Target: beta-xylosidase from Actinomycetes, possibly a single domain of it: MDRRARLWLEMSRSYHQKKDSLAALQTLQRATDISEESMRCHPLSRGIAGELVARGGRLVERDARSLATRLGLIV

Starting nanobody, numbered sequentially along the chain, as is the target: QVQLQESGGGLVQAGGSLRLSCAASGSLSSNHFMGWYRQAPGKEREFVATIPYGGHSYYADSVKGRFTISRDNAKNTVYLQMNSLKPEDTAVYYCAVLTLPLGSGGRAYDYWGQGTQVTVSS

This is the structural model for those sequences.
């Protein structure tokens, strides 16, 4: 996996753990823009995206669902 | 368009401190990260620290506890307080802004400053 994409994925995990859904979404979007194929296959990226859809809140709901679609989690 | 201007670099002895500043001009949404990257001669540019508009900062492991990133949202300015500097911190430091518009149709854009030199002598 591209080292830059890994960095942003790790940031996303950190923000998600702190319940900062907006920053978690934005960092995961960046990781996906760098390496969409890796993020589609990676259990961490898929897990964060799924949690953002389910529990991320109204502010991020539309963008979280769009990201989940990019990652093949939903239709 | 966003333009970035770094300042505050220089020469400092090991153990010393410097504070970098980066002012962003132009239109920025509230959905952006401001951050610092660095590049030593012959090495790839590496991440140092980032801070979202309204959230927690994130640091590279190599600078945790020594560097502090902060921002003044009214001035669109990010700061990097560098304490306990080491020779391995010697690099050109670049300010960066990452914009990620909500609404999913927008592109993420990276904006970069020209860099400021930090040299730490032993």
């Amino acid at each position: 996996m591209d080292r830059r994409a890994r960095l942003w994925l790790e940031m996303s995990r950190s923000y998600h753990q702190k319940k900062d859904s907006l920053a978690a979404l934005q960092t995961l979007q960046r990781a996906t823009d760098i390496s969409e194929e890796s993020m589609r296959c990676h259990p961490l990226s898929r897990g964060i995206a799924g949690e953002l859809v389910a529990r991320g809140g109204r502010l991020v709901e539309r963008d979280a669902r769009s990201l989940a679609t990019r990652l093949g989690l939903i239709v | 368009q966003v333009q970035l201007q770094e300042s505050g670099g220089g020469l400092v002895q090991a153990g010393g401190s410097l504070r970098l500043s980066c002012a962003a001009s132009g239109s920025l949404s509230s959905n952006h990260f401001m951050g610092w990257y660095r590049q030593a001669p012959g090495k790839e540019r590496e991440f140092v620290a980032t801070i979202p508009y309204g959230g927690h900062s994130y640091y590279a492991d190599s600078v945790k506890g020594r560097f502090t990133i902060s921002r003044d949202n009214a001035k669109n300015t990010v700061y990097l307080q560098m304490n306990s500097l080491k020779p391995e911190d010697t690099a050109v430091y670049y300010c960066a802004v990452l914009t990620l518009p909500l609404g999913s149709g927008g592109r993420a854009y990276d904006y970069w400053g020209q860099g400021t030199q930090v040299t730490v002598s032993s």

All structures and binding changes here are computed predictions for each variant, and none has been measured.

## Round 1

G54F on the binder: predicted binding is down against the parent, here the starting design. Gly54 in CDR2 only grazes Asp20, a loop residue of the target. With phenylalanine the complex has no reliable pose, so the contacts cannot explain the loss. A bulky hydrophobic ring may be a poor neighbor for an acidic loop. The mutation is dropped.

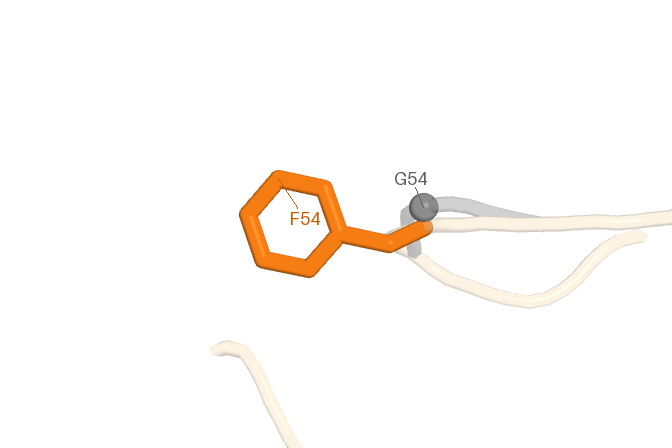
G54F overlaid on the parent's pose, with the old side chain gray and the new one orange; target residues are blue in close-ups, but none is near enough to appear here. These views use one predicted model apiece and draw its polar contacts as dashes; some don't hold up in repeat predictions, and the text doesn't count them.

## Round 2

L100G is modeled next, and it appears to impair binding. In the parent, CDR3 Leu100 rests against target Gln26 and hydrogen bonds to it through the backbone. The glycine variant cannot be placed with confidence. Removing the side chain probably costs that packing and loosens the loop, so Leu100 stays.

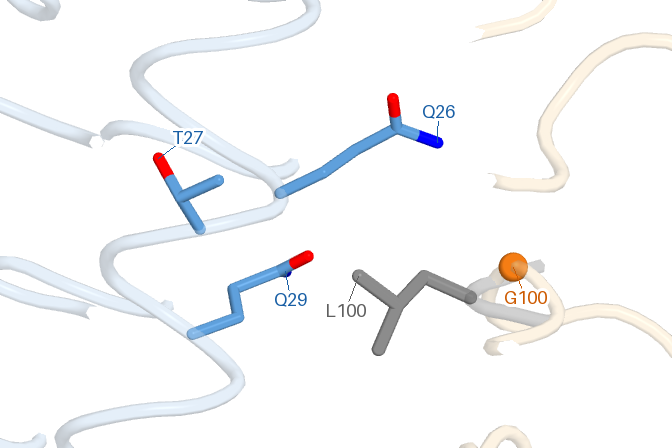
L100G overlaid on the parent's pose, with target Gln26, Thr27 and Gln29.

## Round 3

With Y58D in place, the binder is predicted to bind much worse. The ring of CDR2 Tyr58 lies against Met11 and Ser14 on a target helix, and the variant yields no dependable pose. A short, charged aspartate is presumably unable to cover the nonpolar methionine and costly to bury beside it. The parent is unchanged.

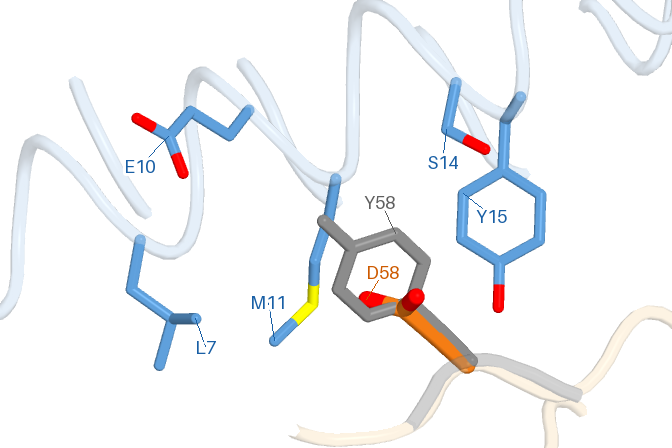
Y58D overlaid on the parent's pose, with target Leu7, Glu10, Met11, Ser14 and Tyr15.

## Round 4

In the S104G variant, the computed association with the target is much stronger than in the parent. CDR3 Ser104 brushes target Asp63 and Ser66, while the glycine just brushes Asp63, so the contacts do not account for the gain. Glycine allows backbone angles that other residues resist, and it may help the loop settle against this helix. S104G becomes the parent.

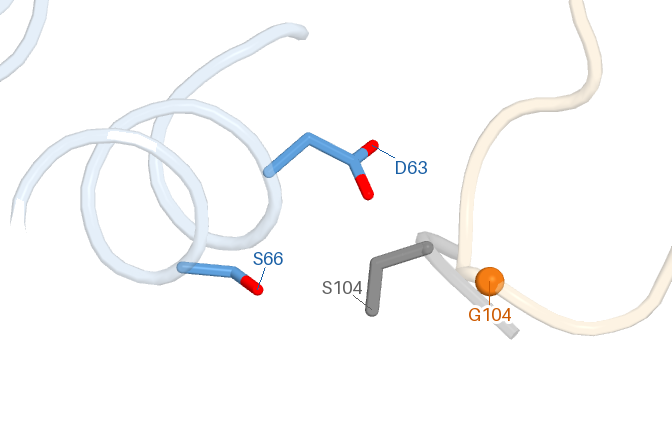
S104G, with target Asp63 and Ser66.

## Round 5

For the binder carrying Y58F, predicted association is disfavored relative to the parent. The CDR2 phenylalanine packs against target Met11 and Ser14 just as the tyrosine does, leaving no visible reason for the decline. Only the hydroxyl is missing, which suggests that the polar tip matters as well as the ring. Tyr58 is retained.

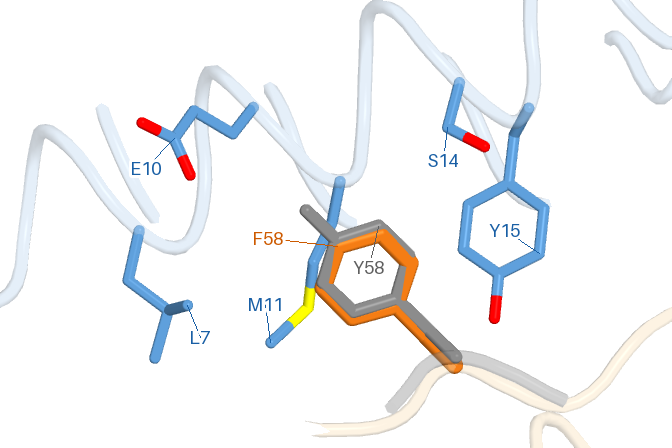
Y58F, with target Leu7, Glu10, Met11, Ser14 and Tyr15.

## Round 6

A108S on the binder: predicted binding is up against the parent. CDR3 Ala108 has no consistent contact, whereas serine hydrogen bonds to target Arg30 and Asp33, also engaging Asp33 through its backbone. A small hydroxyl that can both donate and accept seems well suited to this charged pair.

Next door, binder Arg107 now packs against Asp33, although it also comes near the like charge of target Arg70. A108S joins S104G in the parent.

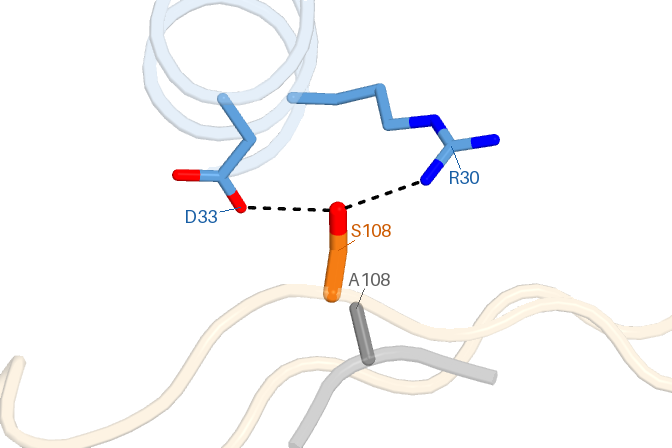
A108S, with target Arg30 and Asp33.

## Round 7

The model for S57L points to severely impaired binding. At this CDR2 position, serine and leucine alike barely reach target Tyr15 and Lys18. Binder His56 gains packing against Tyr15, and binder Arg107 no longer sits close to target Arg70. Neither change looks harmful, so the contacts leave the result unexplained. Ser57 stays.

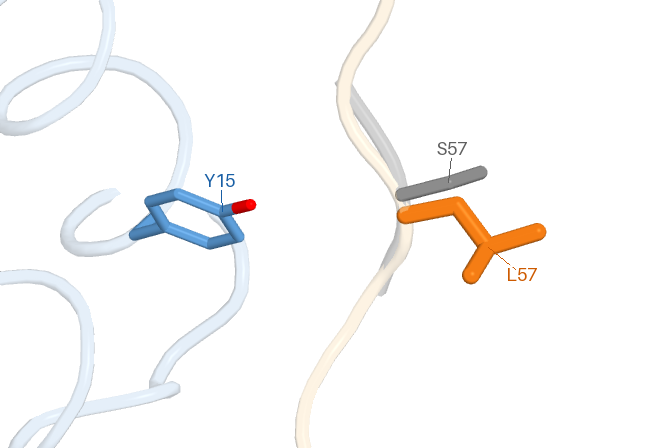
S57L, with target Tyr15.

## Round 8

With T50P + P52R + G104Y + D110G in place, the binder is expected to bind far worse. In the parent's CDR2, Thr50 packs against target Met11 and Pro52 against target Tyr15. In CDR3, Gly104 skims target Asp63 and Ser66, and Asp110 forms a salt bridge with target Arg30.

No trustworthy pose emerges. Proline could distort the strand, arginine and tyrosine could crowd their sites, and glycine cannot make the salt bridge, but the causes cannot be separated. None is kept.

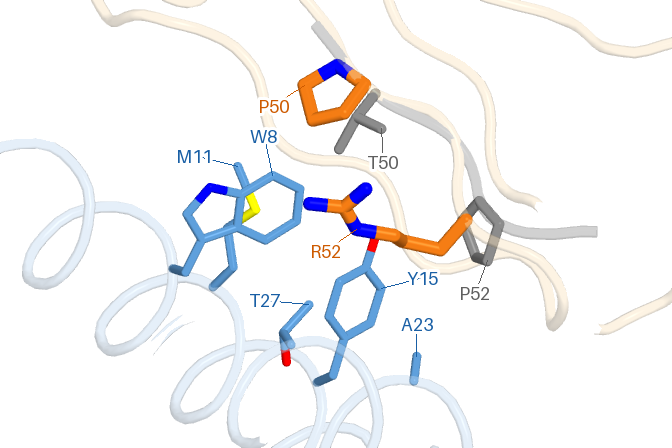
P52R and T50P overlaid on the parent's pose, with target Trp8, Met11, Tyr15, Ala23 and Thr27.

## Round 9

In the T50S + H56S + L98E + L100S variant, modeled binding is stronger than in the parent. In CDR3, Glu98 keeps the leucine's packing against target Trp8 and Arg30 and adds salt bridges to target Arg4 and Arg30. Glutamate offers both a short nonpolar stem and a charge that complements this basic patch. Ser100 still packs against target Gln26.

In CDR2, Ser56 preserves the backbone hydrogen bond to target Tyr15 and hydrogen bonds to target Lys18, where histidine only packed. Ser50 gives up threonine's packing on target Met11, merely grazing it along with Trp8 and Tyr15.

Elsewhere on the binder, CDR1 Phe33 gains packing against target Trp8 and Met11, and Thr99 gains a backbone hydrogen bond to target Arg30. Binder Phe47 and Arg107 lose their packing on target Met11 and Asp33 respectively, and binder Ser108 loses its hydrogen bond to Arg30. This round cannot apportion the credit, and all four mutations enter the parent.

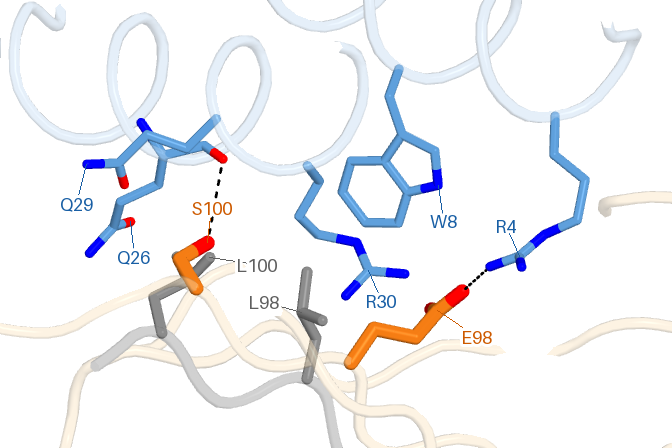
L98E and L100S, with target Arg4, Trp8, Gln26, Gln29 and Arg30.

## Round 10

For the binder carrying F33Y + S57P + S100F + D110E, the prediction is less favorable than for the parent. CDR1 Tyr33 adds hydrogen bonds to target Gln26 and the backbone of target Ala23, but loses phenylalanine's packing on target Tyr15. CDR2 Pro57 remains peripheral. In CDR3, Phe100 packs against target Arg30 as well as Gln26, and Glu110 keeps the aspartate's salt bridges to target Arg4 and Arg30.

Binder Arg107 and Ser108 recover the contacts lost in round 9. However, binder Ser56 loses its hydrogen bond to target Lys18, and binder Glu98 loses its Arg4 salt bridge and Arg30 packing. The new contacts may not repay the displaced ones. The set is dropped.

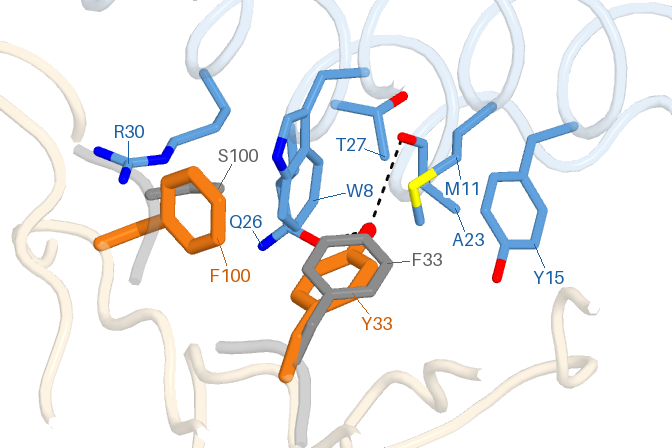
F33Y and S100F, with target Trp8, Met11, Tyr15, Ala23, Gln26, Thr27 and Arg30.

## Round 11

N31T + S50Q + Y58H + R107K on the binder: predicted binding is sharply down. The parent's CDR1 Asn31 hydrogen bonds to target Gln26, and its Tyr58 covers target Met11 and Ser14. Its Ser50 lightly touches target Trp8, Met11 and Tyr15, as Arg107 does target Asp33.

The variant's pose is too uncertain to read. Replacing Tyr58 is a suspect given earlier rounds, though glutamine at 50 could also crowd the hydrophobic patch. The parent stands.

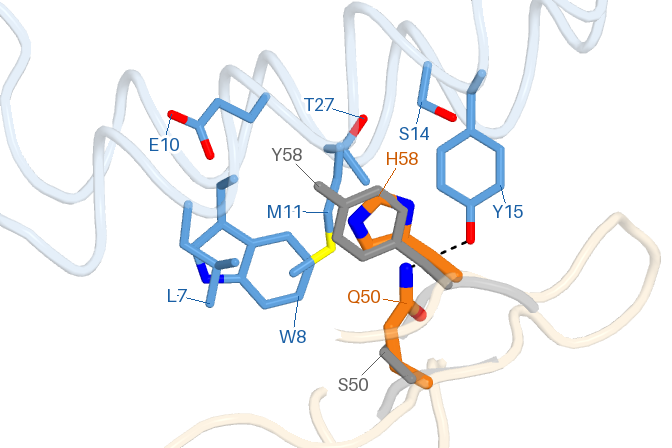
Y58H and S50Q, with target Leu7, Trp8, Glu10, Met11, Ser14, Tyr15 and Thr27.

## Round 12

S56F, when modeled, appears to weaken binding greatly. The CDR2 backbone still hydrogen bonds to target Tyr15, but the hydrogen bond to target Lys18 gives way to packing. In CDR3, Leu102 gains packing on target Asp63 while Pro101 loses it on target Gln29.

The earlier histidine shows that a ring can fit here, so the likelier problem is a wholly nonpolar side chain beside the lysine's charge. Ser56 stays.

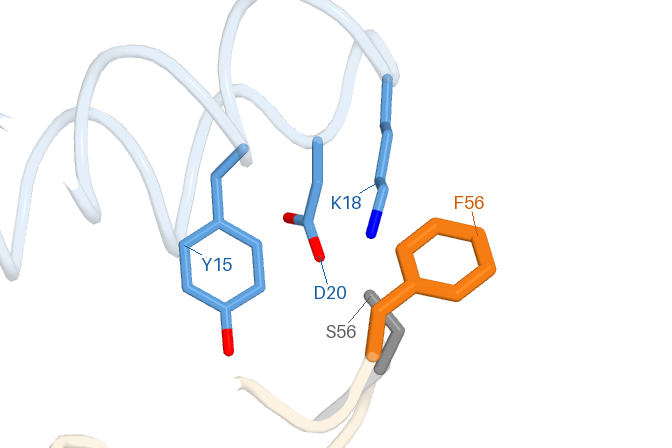
S56F, with target Tyr15, Lys18 and Asp20.

## Round 13

With N31G + S56N + G103A + G104Q in place, the binder is predicted to bind much worse. CDR1 Gly31 loses the hydrogen bond to target Gln26. CDR2 Asn56 keeps the backbone bond to target Tyr15 but not the bond to Lys18. In CDR3, Ala103 only grazes target Arg62 and Asp63, and Gln104 loses the backbone hydrogen bond that the current parent's Gly104 makes to Asp63.

Binder Leu102 gains packing on target Gln26. The scattered hydrogen bond losses plausibly outweigh this, though no single mutation can be blamed. None is carried forward.

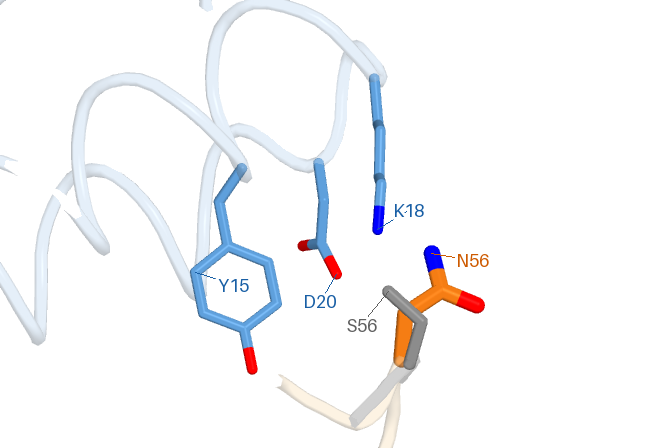
S56N, with target Tyr15, Lys18 and Asp20.

## Round 14

In the E98Q variant, computed binding is far weaker than in the parent. CDR3 Glu98 forms salt bridges with target Arg4 and Arg30 and packs against Trp8 and Arg30. The glutamine variant has no well-defined pose.

Glutamine is nearly the same shape but neutral, so the charge seems important in this parent. Leucine worked in earlier designs, perhaps through hydrophobic packing, and glutamine may offer neither advantage. Glu98 is retained.

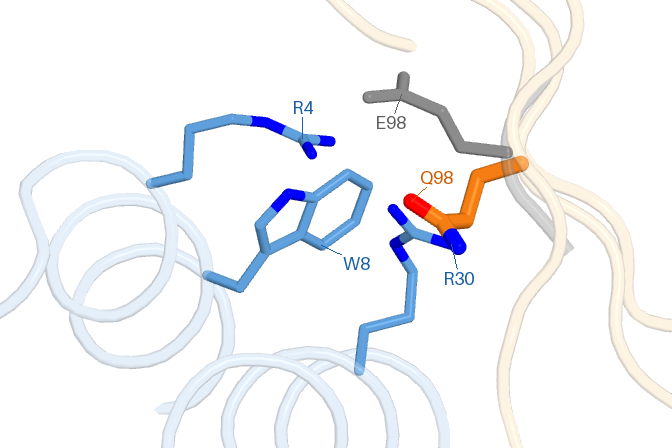
E98Q overlaid on the parent's pose, with target Arg4, Trp8 and Arg30.

## Round 15

For the binder carrying G54N, predicted association is on par with the parent. Like glycine, the CDR2 asparagine barely meets target Asp20, and binder Leu102 picks up packing on target Asp63. Taken with round 1, this suggests an edge position that tolerates a small polar residue better than a large hydrophobic one. Gly54 stays.

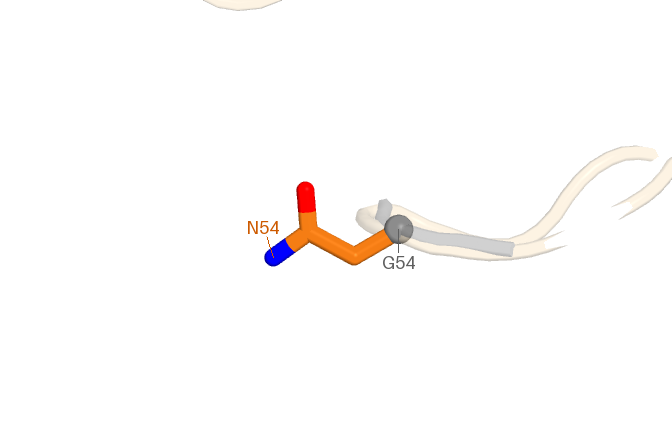
G54N, with no target residue near enough to be drawn.

## Round 16

N31R + S57L + Y58I + P101N on the binder: predicted binding falls steeply. In the parent, Asn31 hydrogen bonds to target Gln26, Ser57 skirts target Tyr15 and Lys18, Tyr58 packs against target Met11 and Ser14, and CDR3 Pro101 packs against target Gln29.

The variant cannot be positioned reliably. S57L was already very unfavorable alone, and isoleucine lacks tyrosine's ring and hydroxyl, so either may contribute. The set is discarded.

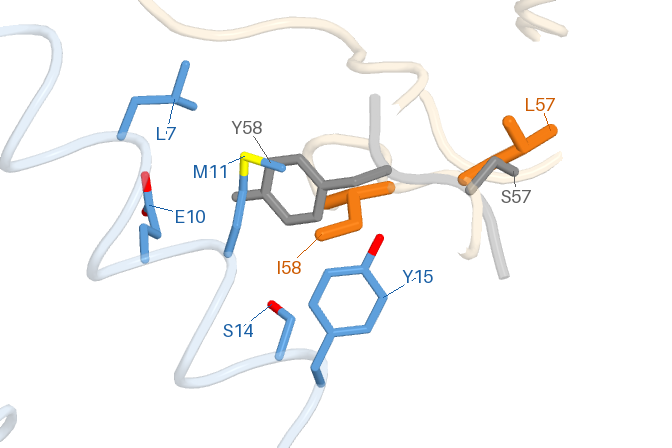
Y58I and S57L, with target Leu7, Glu10, Met11, Ser14 and Tyr15.

## Round 17

The model for G55T + G103Y + G104Y + S108G indicates greatly impaired binding. In the parent, CDR2 Gly55 grazes target Asp20. CDR3 Gly103 grazes target Asp63, to which Gly104 makes a backbone hydrogen bond. Ser108 packs against target Arg30 and Asp33 and hydrogen bonds to Asp33.

No convincing pose results. Adjacent tyrosines may prevent the glycine-rich loop from taking its shape, and Gly108 lacks the serine hydroxyl, but the effects are not isolated. The parent is kept.

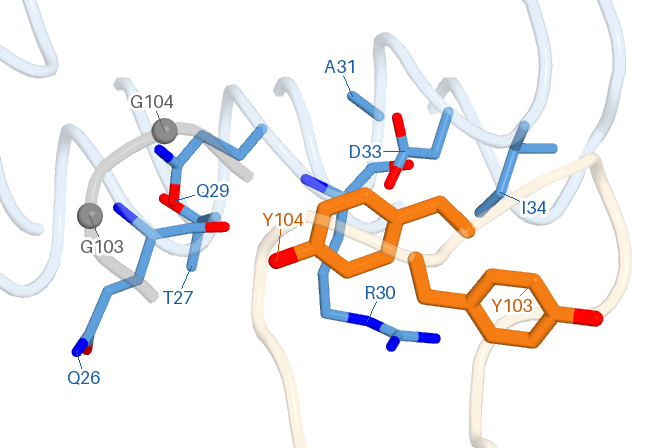
G103Y and G104Y overlaid on the parent's pose, with target Gln26, Thr27, Gln29, Arg30, Ala31, Asp33 and Ile34.

## Final design

The best design is the round 9 variant, carrying T50S + H56S + L98E + L100S + S104G + A108S. It has a confidently modeled interface and is predicted to bind far better than the start.

Final sequence: QVQLQESGGGLVQAGGSLRLSCAASGSLSSNHFMGWYRQAPGKEREFVASIPYGGSSYYADSVKGRFTISRDNAKNTVYLQMNSLKPEDTAVYYCAVETSPLGGGGRSYDYWGQGTQVTVSS

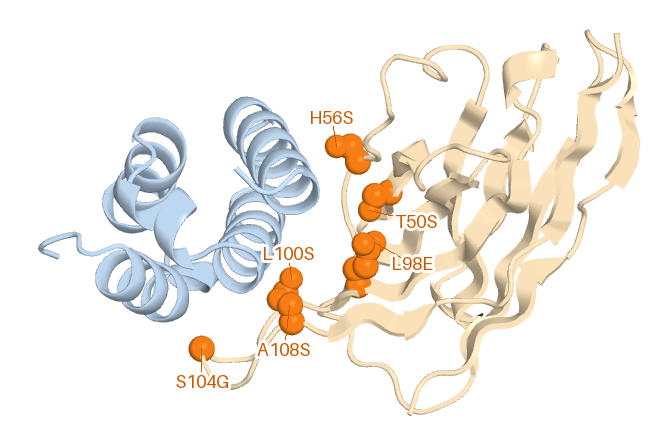
The whole final complex, with the target pale blue, the binder pale orange and the side chains that differ from the start as orange spheres.

## What the target wants

The predictions favor nonpolar cover for the target's helical patch of Leu7, Trp8, Met11 and Tyr15, supplied by binder Phe33, Phe47, Pro52 and Tyr58. At 58, tyrosine does better than even phenylalanine.

They favor acidic side chains facing target Arg4 and Arg30, namely binder Glu98 and Asp110, with the clearest evidence for Glu98. Framework Glu44 also forms a salt bridge with target Arg3.

Around these, they favor small polar residues: binder Ser108 at target Asp33, Ser56 at Lys18, and Asn31 and Ser100 at Gln26. Glycine is preferred at binder 104, where the backbone meets target Asp63.

The predictions argue against neutralizing Glu98 to glutamine, replacing Tyr58, stripping position 100 to glycine, or placing bulky hydrophobic residues at binder positions 54, 56 and 57.